Engineer: This site on a NUDIX domain-containing protein from Pseudomonas mixes greasy side chains with polar groups. A nanobody has to cover the grease without burying those groups unpaired.

The target is: MSVSKHRPVRAKATIICTHNDKVLLVRRKGAKWKFPSGALAAGEAPIVAAARELWSELSLHCSGLHGTGTVQVGKILHHLFSTEVPDGCRVVLGKRIEACRWVEWAQLSPTMLKPTAAALLSRDLSSLAPFDQQIVE

The starting nanobody is: QVQLQESGGGLVQAGGSLRLSCVASGRTFSFAKTVWFRQAPGKERKFVAAILGVVAGYAESVKGRFTISRDNAKNTVHLQMNSLKPEDTAVYYCHSLDVETGESYWGKGTQVTVSS

In silico complex, binder last:
Amino acid sequence: MSVSKHRPVRAKATIICTHNDKVLLVRRKGAKWKFPSGALAAGEAPIVAAARELWSELSLHCSGLHGTGTVQVGKILHHLFSTEVPDGCRVVLGKRIEACRWVEWAQLSPTMLKPTAAALLSRDLSSLAPFDQQIVE
Amino acid sequence: QVQLQESGGGLVQAGGSLRLSCVASGRTFSFAKTVWFRQAPGKERKFVAAILGVVAGYAESVKGRFTISRDNAKNTVHLQMNSLKPEDTAVYYCHSLDVETGESYWGKGTQVTVSS
């Protein structure tokens, strides 16, 4: 019955990296701040994309990485993950990341973020679509 | 206008538990980022825990003992505090951001006192 091909939304793995009172933001050259994120390759599981992004762009080993749900913002489907970055871990930026910044939870505001990341602050994430909560050790 | 109200504080012996609540009233938030802080007499206000949807973060001093959670049906954020220690004694505040307006709101605080 369908006579058209629907373009899939672009899928991203987006990771909320936390340490005590702070959350990690990154910025690519010429861009606004966002949460660490990367596009899924064709057929790539979202948790694999999340782990790959953390390692390749931030040199973070993804102990305790787990999925928290999905949310669509415009044409981007965010597969959301969280991880705690322990004391003593250092972020080492990959070539595509111009800067990173630990921001206190209290100071995090939508005006500091690119629009698709800012929209994540406006959503009730507890109502996200079901997501497999796999943990990468 | 949005108002935040903390409750659930009180006096408890070391090793005991308390459950704090932060309730928003007035208009419904489109989304809330909520942070618990605490302040002991004569000291700086310190981060305790934060929640953004289902994603939570904790101060190292409370990790494993405190749990932050959200009750969607009641538009309430809770802080379950177990294995309380005298150093947890403080006024506990909730702080929430309304992302539609960019405004943040503080509750008035609730006293938690942990006796040895």
């Amino acid at each position: 019955m369908s006579v058209s091909k629907h373009r899939p939304v672009r899928a991203k793995a987006t990771i909320i990296c936390t340490h005590n009172d702070k959350v990690l933001l990154v910025r690519r050259k010429g861009a606004k701040w966002k949460f660490p994120s990367g596009a899924l390759a064709a057929g790539e599981a979202p948790i694999v994309a999340a782990a790959r992004e953390l390692w390749s762009e931030l040199s973070l080993h993804c102990s305790g990485l787990h999925g928290t749900g999905t949310v669509q913002v415009g044409k981007i489907l965010h597969h959301l993950f969280s991880t705690e970055v322990p004391d003593g871990c250092r972020v080492v930026l990959g070539k595509r990341i111009e800067a990173c910044r630990w921001v206190e939870w209290a100071q995090l505001s939508p005006t500091m973020l690119k629009p698709t990341a800012a929209a994540l602050l406006s959503r009730d994430l507890s109502s996200l679509a079901p997501f497999d909560q796999q943990i990468v050790e | 206008q949005v108002q935040l109200q903390e409750s659930g504080g009180g006096l408890v012996q070391a090793g005991g538990s308390l459950r704090l609540s932060c309730v928003a009233s007035g208009r419904t938030f489109s989304f809330a980022k909520t942070v618990w802080f605490r302040q002991a007499p004569g000291k700086e206000r310190k981060f305790v825990a934060a929640i953004l949807g289902v994603v939570a973060g904790y101060a190292e001093s409370v990790k494993g003992r405190f749990t932050i959670s959200r009750d969607n049906a009641k538009n309430t954020v809770h802080l379950q505090m177990n294995s309380l220690k005298p150093e947890d004694t403080a006024v506990y505040y909730c702080h929430s951001l309304d992302v539609e307006t960019g405004e943040s709101y503080w509750g008035k605080g609730t006293q938690v006192t942990v006796s040895s």

Analyst: Every structure and binding outcome here is computed, not measured. Numbering runs sequentially along each chain rather than by an antibody scheme. The starting binder gathers V35, F47, A50 and L52 around target W105.

Engineer: The first round changes the binder's A to G at position 32 in CDR1 and G to F at position 57 in CDR2. A32 has no steady contact, and G57 grazes target N20 and W105. Would binding suffer?

Analyst: No, it is predicted to improve, making this the current lead. The pose shifts, F57 packs against target I16, T18, S82 and W105, and binder K33 gains a backbone hydrogen bond with target L121. The ring plausibly covers surface that glycine left bare, though G32, now brushing target L121 and S122, may contribute.

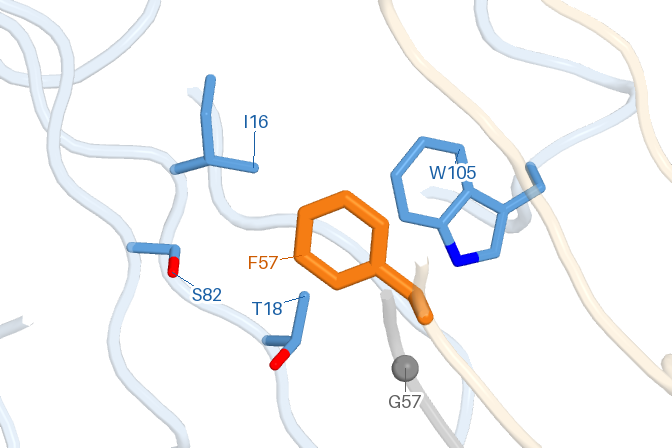
G to F at position 57 beside target I16, T18, S82 and W105, with the old side chain gray, the new one orange and target residues blue. Dashes in these pictures mark polar contacts in a single prediction; the text follows the consensus of the predictions, so the two can differ.

Engineer: Next come F to L at position 31, A to T at position 56 and L to F at position 97. Only L97, in CDR3, has steady partners: target P110, L121 and S122. What's the verdict?

Analyst: Unfavorable, with weaker predicted binding, so the lead stays. F97 keeps the same partners and the other two gain none, leaving the loss unexplained.

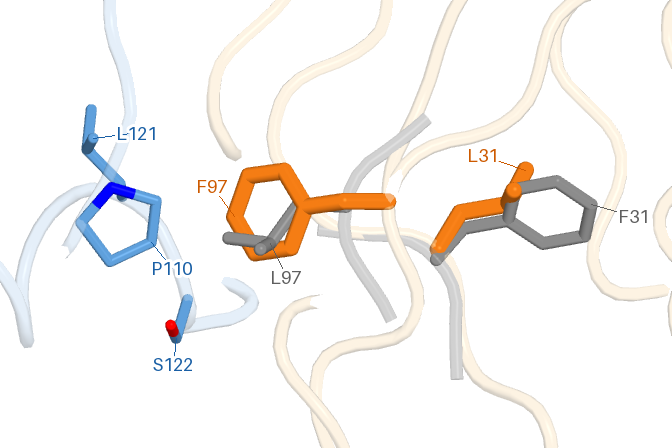
L to F at position 97 and F to L at position 31, with target P110, L121 and S122.

Engineer: Take L to F at position 97 with F to V at position 29, a CDR1 residue lacking steady contact. Does that outperform the current lead?

Analyst: No, it is predicted to underperform badly. The pose moves and F97 retains only target P110. Losing L121 and S122 may account for the drop.

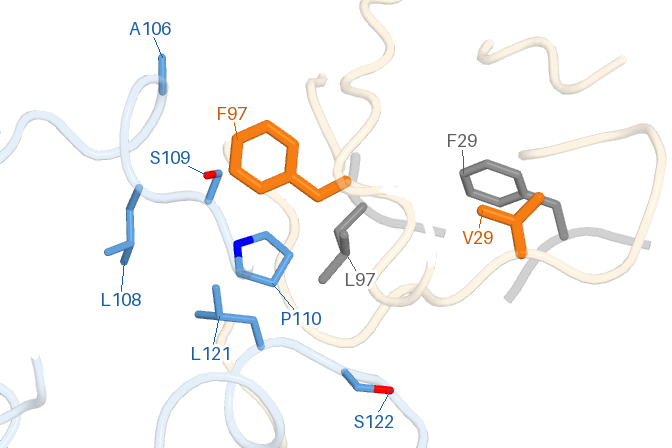
L to F at position 97 and F to V at position 29, with target A106, L108, S109, P110, L121 and S122.

Engineer: Now F to V at position 29 and F to L at position 31, neither steadily touching the target. Stronger or weaker?

Analyst: Weaker, by prediction. In a shifted pose, L31 skims target R123 and binder V55 reaches target L80, but binder L97 loses target L121. Residues outside the interface may still shape the loop.

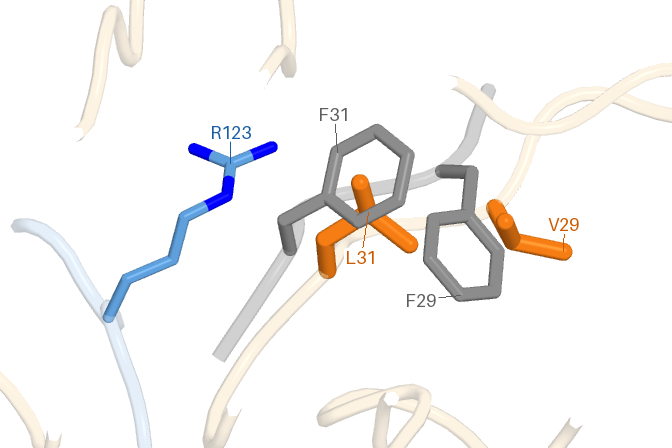
F to L at position 31 and F to V at position 29, with target R123.

Engineer: In CDR2, take A to P at position 50 and L to N at position 52. A50 rests on target W105, and L52 on target L121. Is affinity lost or gained?

Analyst: Predicted affinity falls sharply, and no reliable pose emerges. Proline may distort the strand, while asparagine puts a polar amide in greasy surroundings.

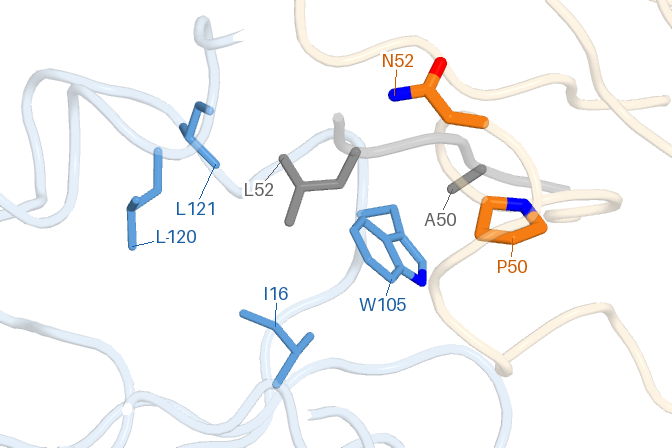
L to N at position 52 and A to P at position 50, laid onto the earlier pose beside target I16, W105, L120 and L121.

Engineer: Consider L to I at position 52, which contacts target L121, and F to Y at position 57, which covers target I16, T18, S82 and W105. Would binding suffer?

Analyst: Yes, heavily in the prediction, with no trustworthy pose. Isoleucine branches nearer the backbone and tyrosine adds a hydroxyl, so a snug fit might be disturbed by either.

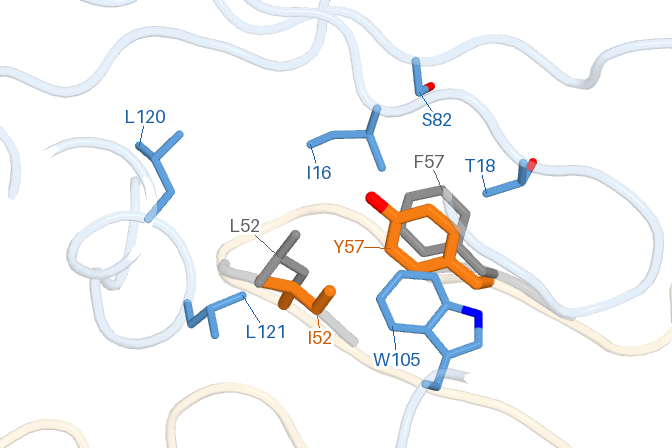
F to Y at position 57 and L to I at position 52, laid onto the earlier pose beside target I16, T18, W105 and L121.

Engineer: What's the verdict on A to Y at position 50 with F to Q at position 57? Both old residues touch target W105.

Analyst: Strongly unfavorable in the model, which cannot place the binder confidently. Tyrosine may crowd the tryptophan, and glutamine gives up the ring's broad nonpolar face.

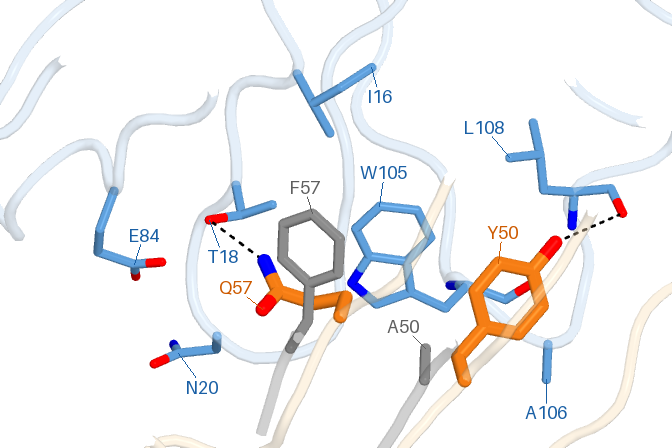
F to Q at position 57 and A to Y at position 50, with target I16, T18, W105 and A106.

Engineer: Next are K to L at position 33 and T to M at position 34. K33 hydrogen-bonds to the backbone of target W105, L108 and L121 and packs against both leucines, while T34 has no steady partner. Does this beat the current lead?

Analyst: No, predicted binding is far weaker, and the pose is uncertain. Leucine cannot make lysine's side-chain hydrogen bonds, which may matter here, but methionine could also be responsible.

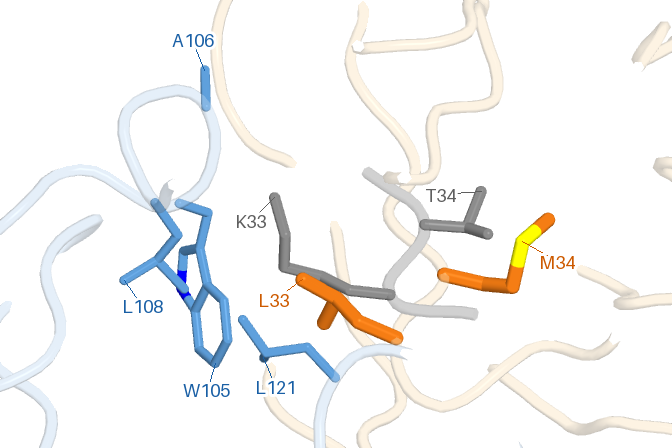
K to L at position 33 and T to M at position 34, with target W105, A106, L108 and L121.

Engineer: Combine F to V at position 29, F to L at position 31 and L to F at position 97. Only L97 has steady contacts, with target P110, L121 and S122. Stronger or weaker?

Analyst: Much weaker, as computed, without a dependable pose. No contacts are available to explain it, though the result echoes the earlier pairings.

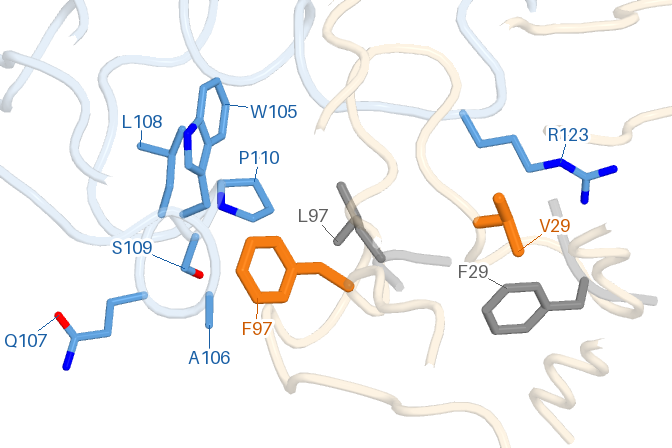
L to F at position 97 and F to V at position 29, with target W105, L108, P110 and R123.

Engineer: Pair L to F at position 97 with V to G at position 54, whose valine lightly touches target T68, L125 and S126. Does affinity fall or rise?

Analyst: It is expected to fall steeply. The binder shifts, G54 only grazes target D124, and F97 again keeps just target P110. Reduced nonpolar packing is a likely cause.

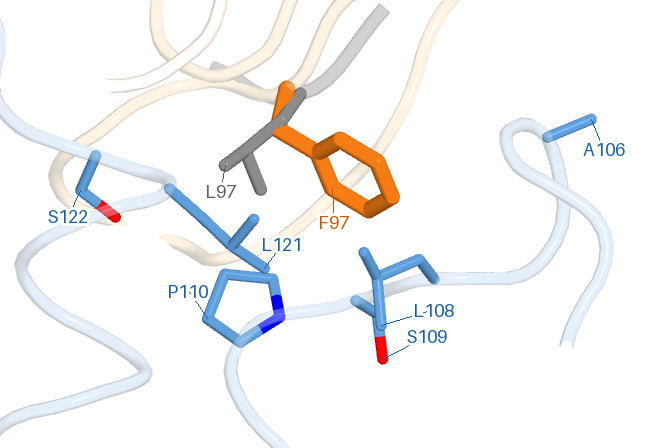
L to F at position 97, with target A106, L108, S109, P110, L121 and S122.

Engineer: Now G to L at position 53 and L to I at position 97. G53, in CDR2, brushes target R123 and L125, and L97 has its usual partners. Would binding suffer?

Analyst: Yes, the predicted loss is large. L53 packs against target V71, R123 and L128, while I97 keeps target P110 and L121 but loses S122. Leucine may be too bulky at 53, or isoleucine the wrong shape at 97.

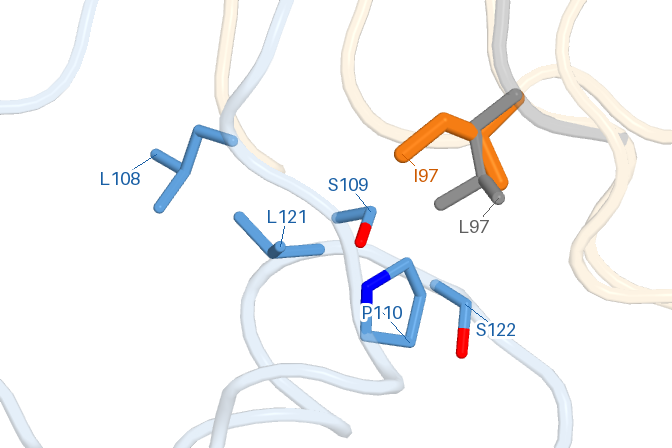
L to I at position 97, with target L108, S109, P110, L121 and S122.

Engineer: What's the verdict on F to L at position 31, K to L at position 33 and L to F at position 97? F31 lacks steady contact, K33 bonds to target backbone, and L97 shares target L121 with it.

Analyst: Very unfavorable by prediction, with no settled pose. Changing both residues on L121 may unseat the binder in this setting.

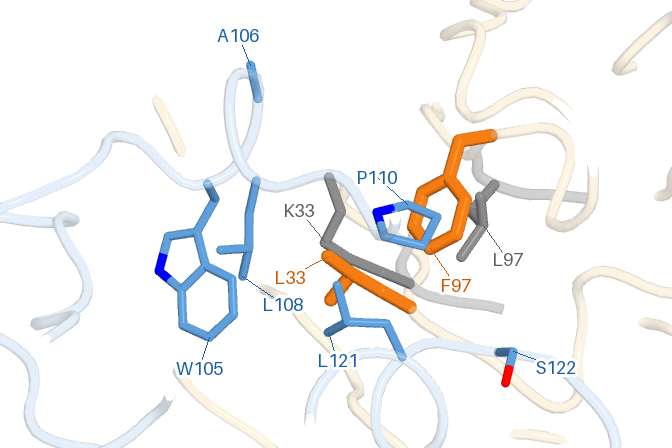
K to L at position 33 and L to F at position 97, with target W105, L108, P110 and L121.

Engineer: Take F to L at position 31, still without steady contact, and G to A at position 53, which skims target R123 and L125. Does that outperform the current lead?

Analyst: Yes, it is predicted to, and it becomes the lead. L31 brushes target R123, and A53 lightly meets target V71, L80 and L120. A methyl may fit where leucine was too large. Since L31 appeared in several losses, alanine is the likelier contributor, but it is never tried alone.

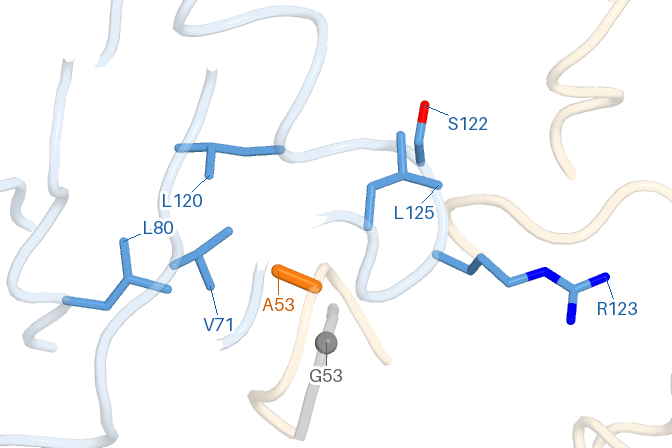
G to A at position 53, with target V71, L80, L120, S122, R123 and L125.

Engineer: Next are F to Y at position 57, on the target's I16, T18, S82 and W105 patch, and V to S at position 99 in CDR3, against target S122. Stronger or weaker?

Analyst: Weaker in the model, so neither is kept. Y57 hydrogen-bonds to target S82 and S99 to the backbone of target S122, while binder K33 loses its bond to target L108. The new bonds may not repay the cost of stripping water from the hydroxyls.

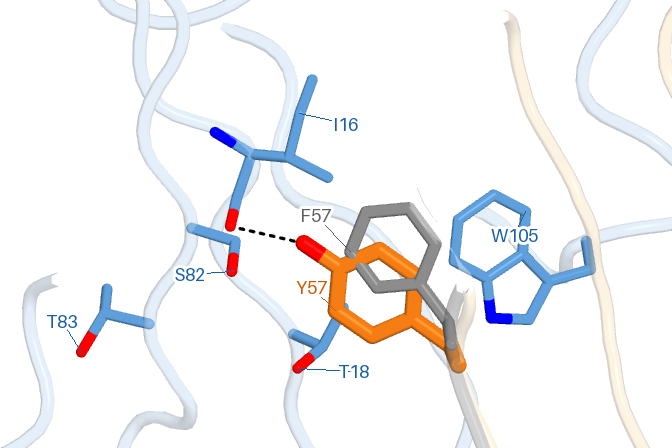
F to Y at position 57, with target I16, T18, S82, T83 and W105.

Engineer: Now F to V at position 29, K to L at position 33 and L to F at position 97. F29 has no steady partner, K33 bonds to the backbone of target W105, L108 and L121, and L97 contacts target P110 and L121. Is affinity lost or gained?

Analyst: Predicted affinity rises, and all three join the lead. The pose shifts: L33 packs against target W105, L108 and L121, and F97 lies along target A106 through P110. The backbones of binder G26, R27 and V29 hydrogen-bond to target R123, and binder S30 bonds to the backbone of target L121, although binder V99 stops packing on target S122.

Each mutation previously appeared only in losing variants, all lacking A53. Together, on this lead, they seem to allow a different seating in which CDR1 supplies new polar contacts.

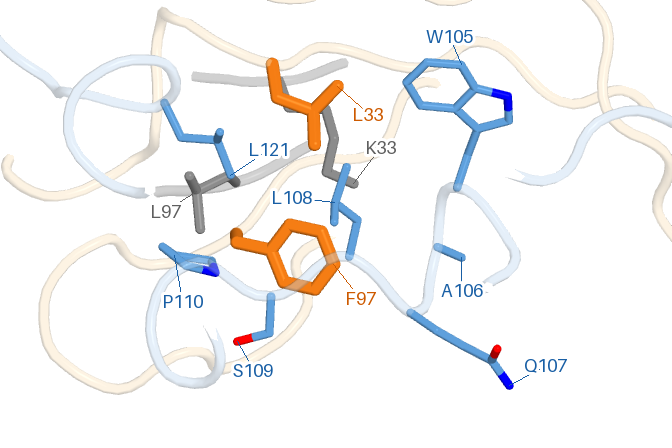
L to F at position 97 and K to L at position 33, with target W105, A106, Q107, L108, S109, P110 and L121.

Engineer: Consider R to D at position 27, L to S at position 33 and V to Y at position 99. R27's backbone bonds to target R123, L33 sits on target W105, L108 and L121, and V99 grazes target P110 and L121 through R123. Would binding suffer?

Analyst: Yes, severely by prediction, and no credible pose remains. Serine probably leaves a gap in the nonpolar cluster, though the charge reversal or the bulky tyrosine could also hurt.

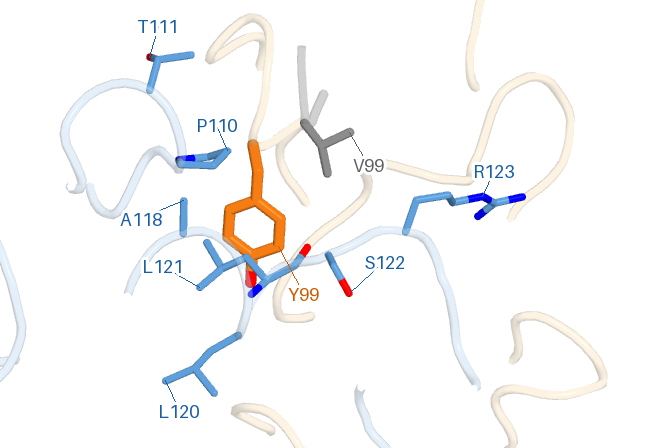
V to Y at position 99, laid onto the earlier pose beside target P110, L121, S122 and R123.

Engineer: What's the verdict on G to P at position 26 and V to Y at position 54? G26's backbone bonds to target R123, and V54 rests on target V71.

Analyst: Unfavorable, with weaker predicted binding, so the lead stands. Y54 packs on target T68, G69 and V71 and bonds to the backbone of G69 and T70. However, binder positions 26, 27 and 29 lose their bonds to target R123, and S30 its bond to target L121. Proline may bend CDR1 away, outweighing the tyrosine's contacts.

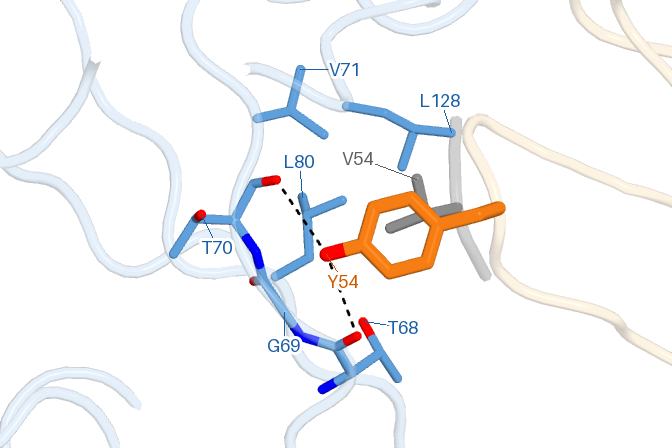
V to Y at position 54, with target T68, G69, T70, V71, L80 and L128.

Engineer: Which design comes out best overall?

Analyst: The one carrying V29, L31, G32, L33, A53, F57 and F97. It has a confidently modelled interface and is predicted to bind far better than the start.

Its sequence is: QVQLQESGGGLVQAGGSLRLSCVASGRTVSLGLTVWFRQAPGKERKFVAAILAVVAFYAESVKGRFTISRDNAKNTVHLQMNSLKPEDTAVYYCHSFDVETGESYWGKGTQVTVSS

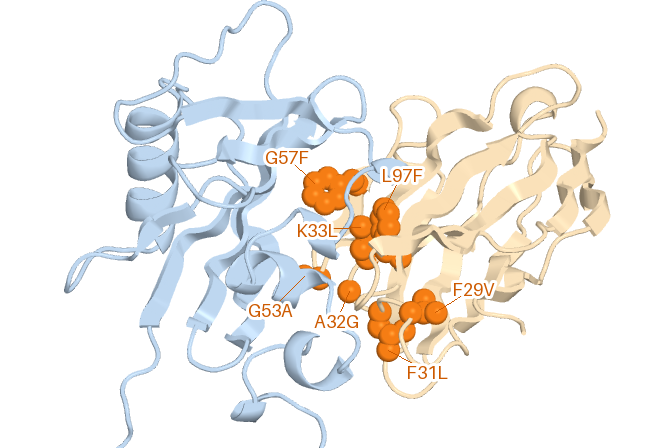
The final complex, with the target pale blue, the binder pale orange and side chains that differ from the start as orange spheres.

Engineer: So what does this target want from a binder?

Analyst: The predictions favor nonpolar cover around target W105 from binder L33, V35, F47, a small A50, L52 and F57, whose ring also spans target I16, T18 and S82. They favor alanine at binder position 53, and phenylalanine at 97 along target A106 through P110, but the latter only alongside V29 and L33 in the later lead. Binder positions 26 to 32 need a shape that lets them hydrogen-bond, mostly through backbone, to target L121, S122 and R123.

They disfavor variants with proline at 26 or 50, bulk at 50 or 53, polar replacements at 52 or 57, or serine at 33. All mutations came in groups, so these preferences are inferences, and a side chain's predicted value depends on its neighbors.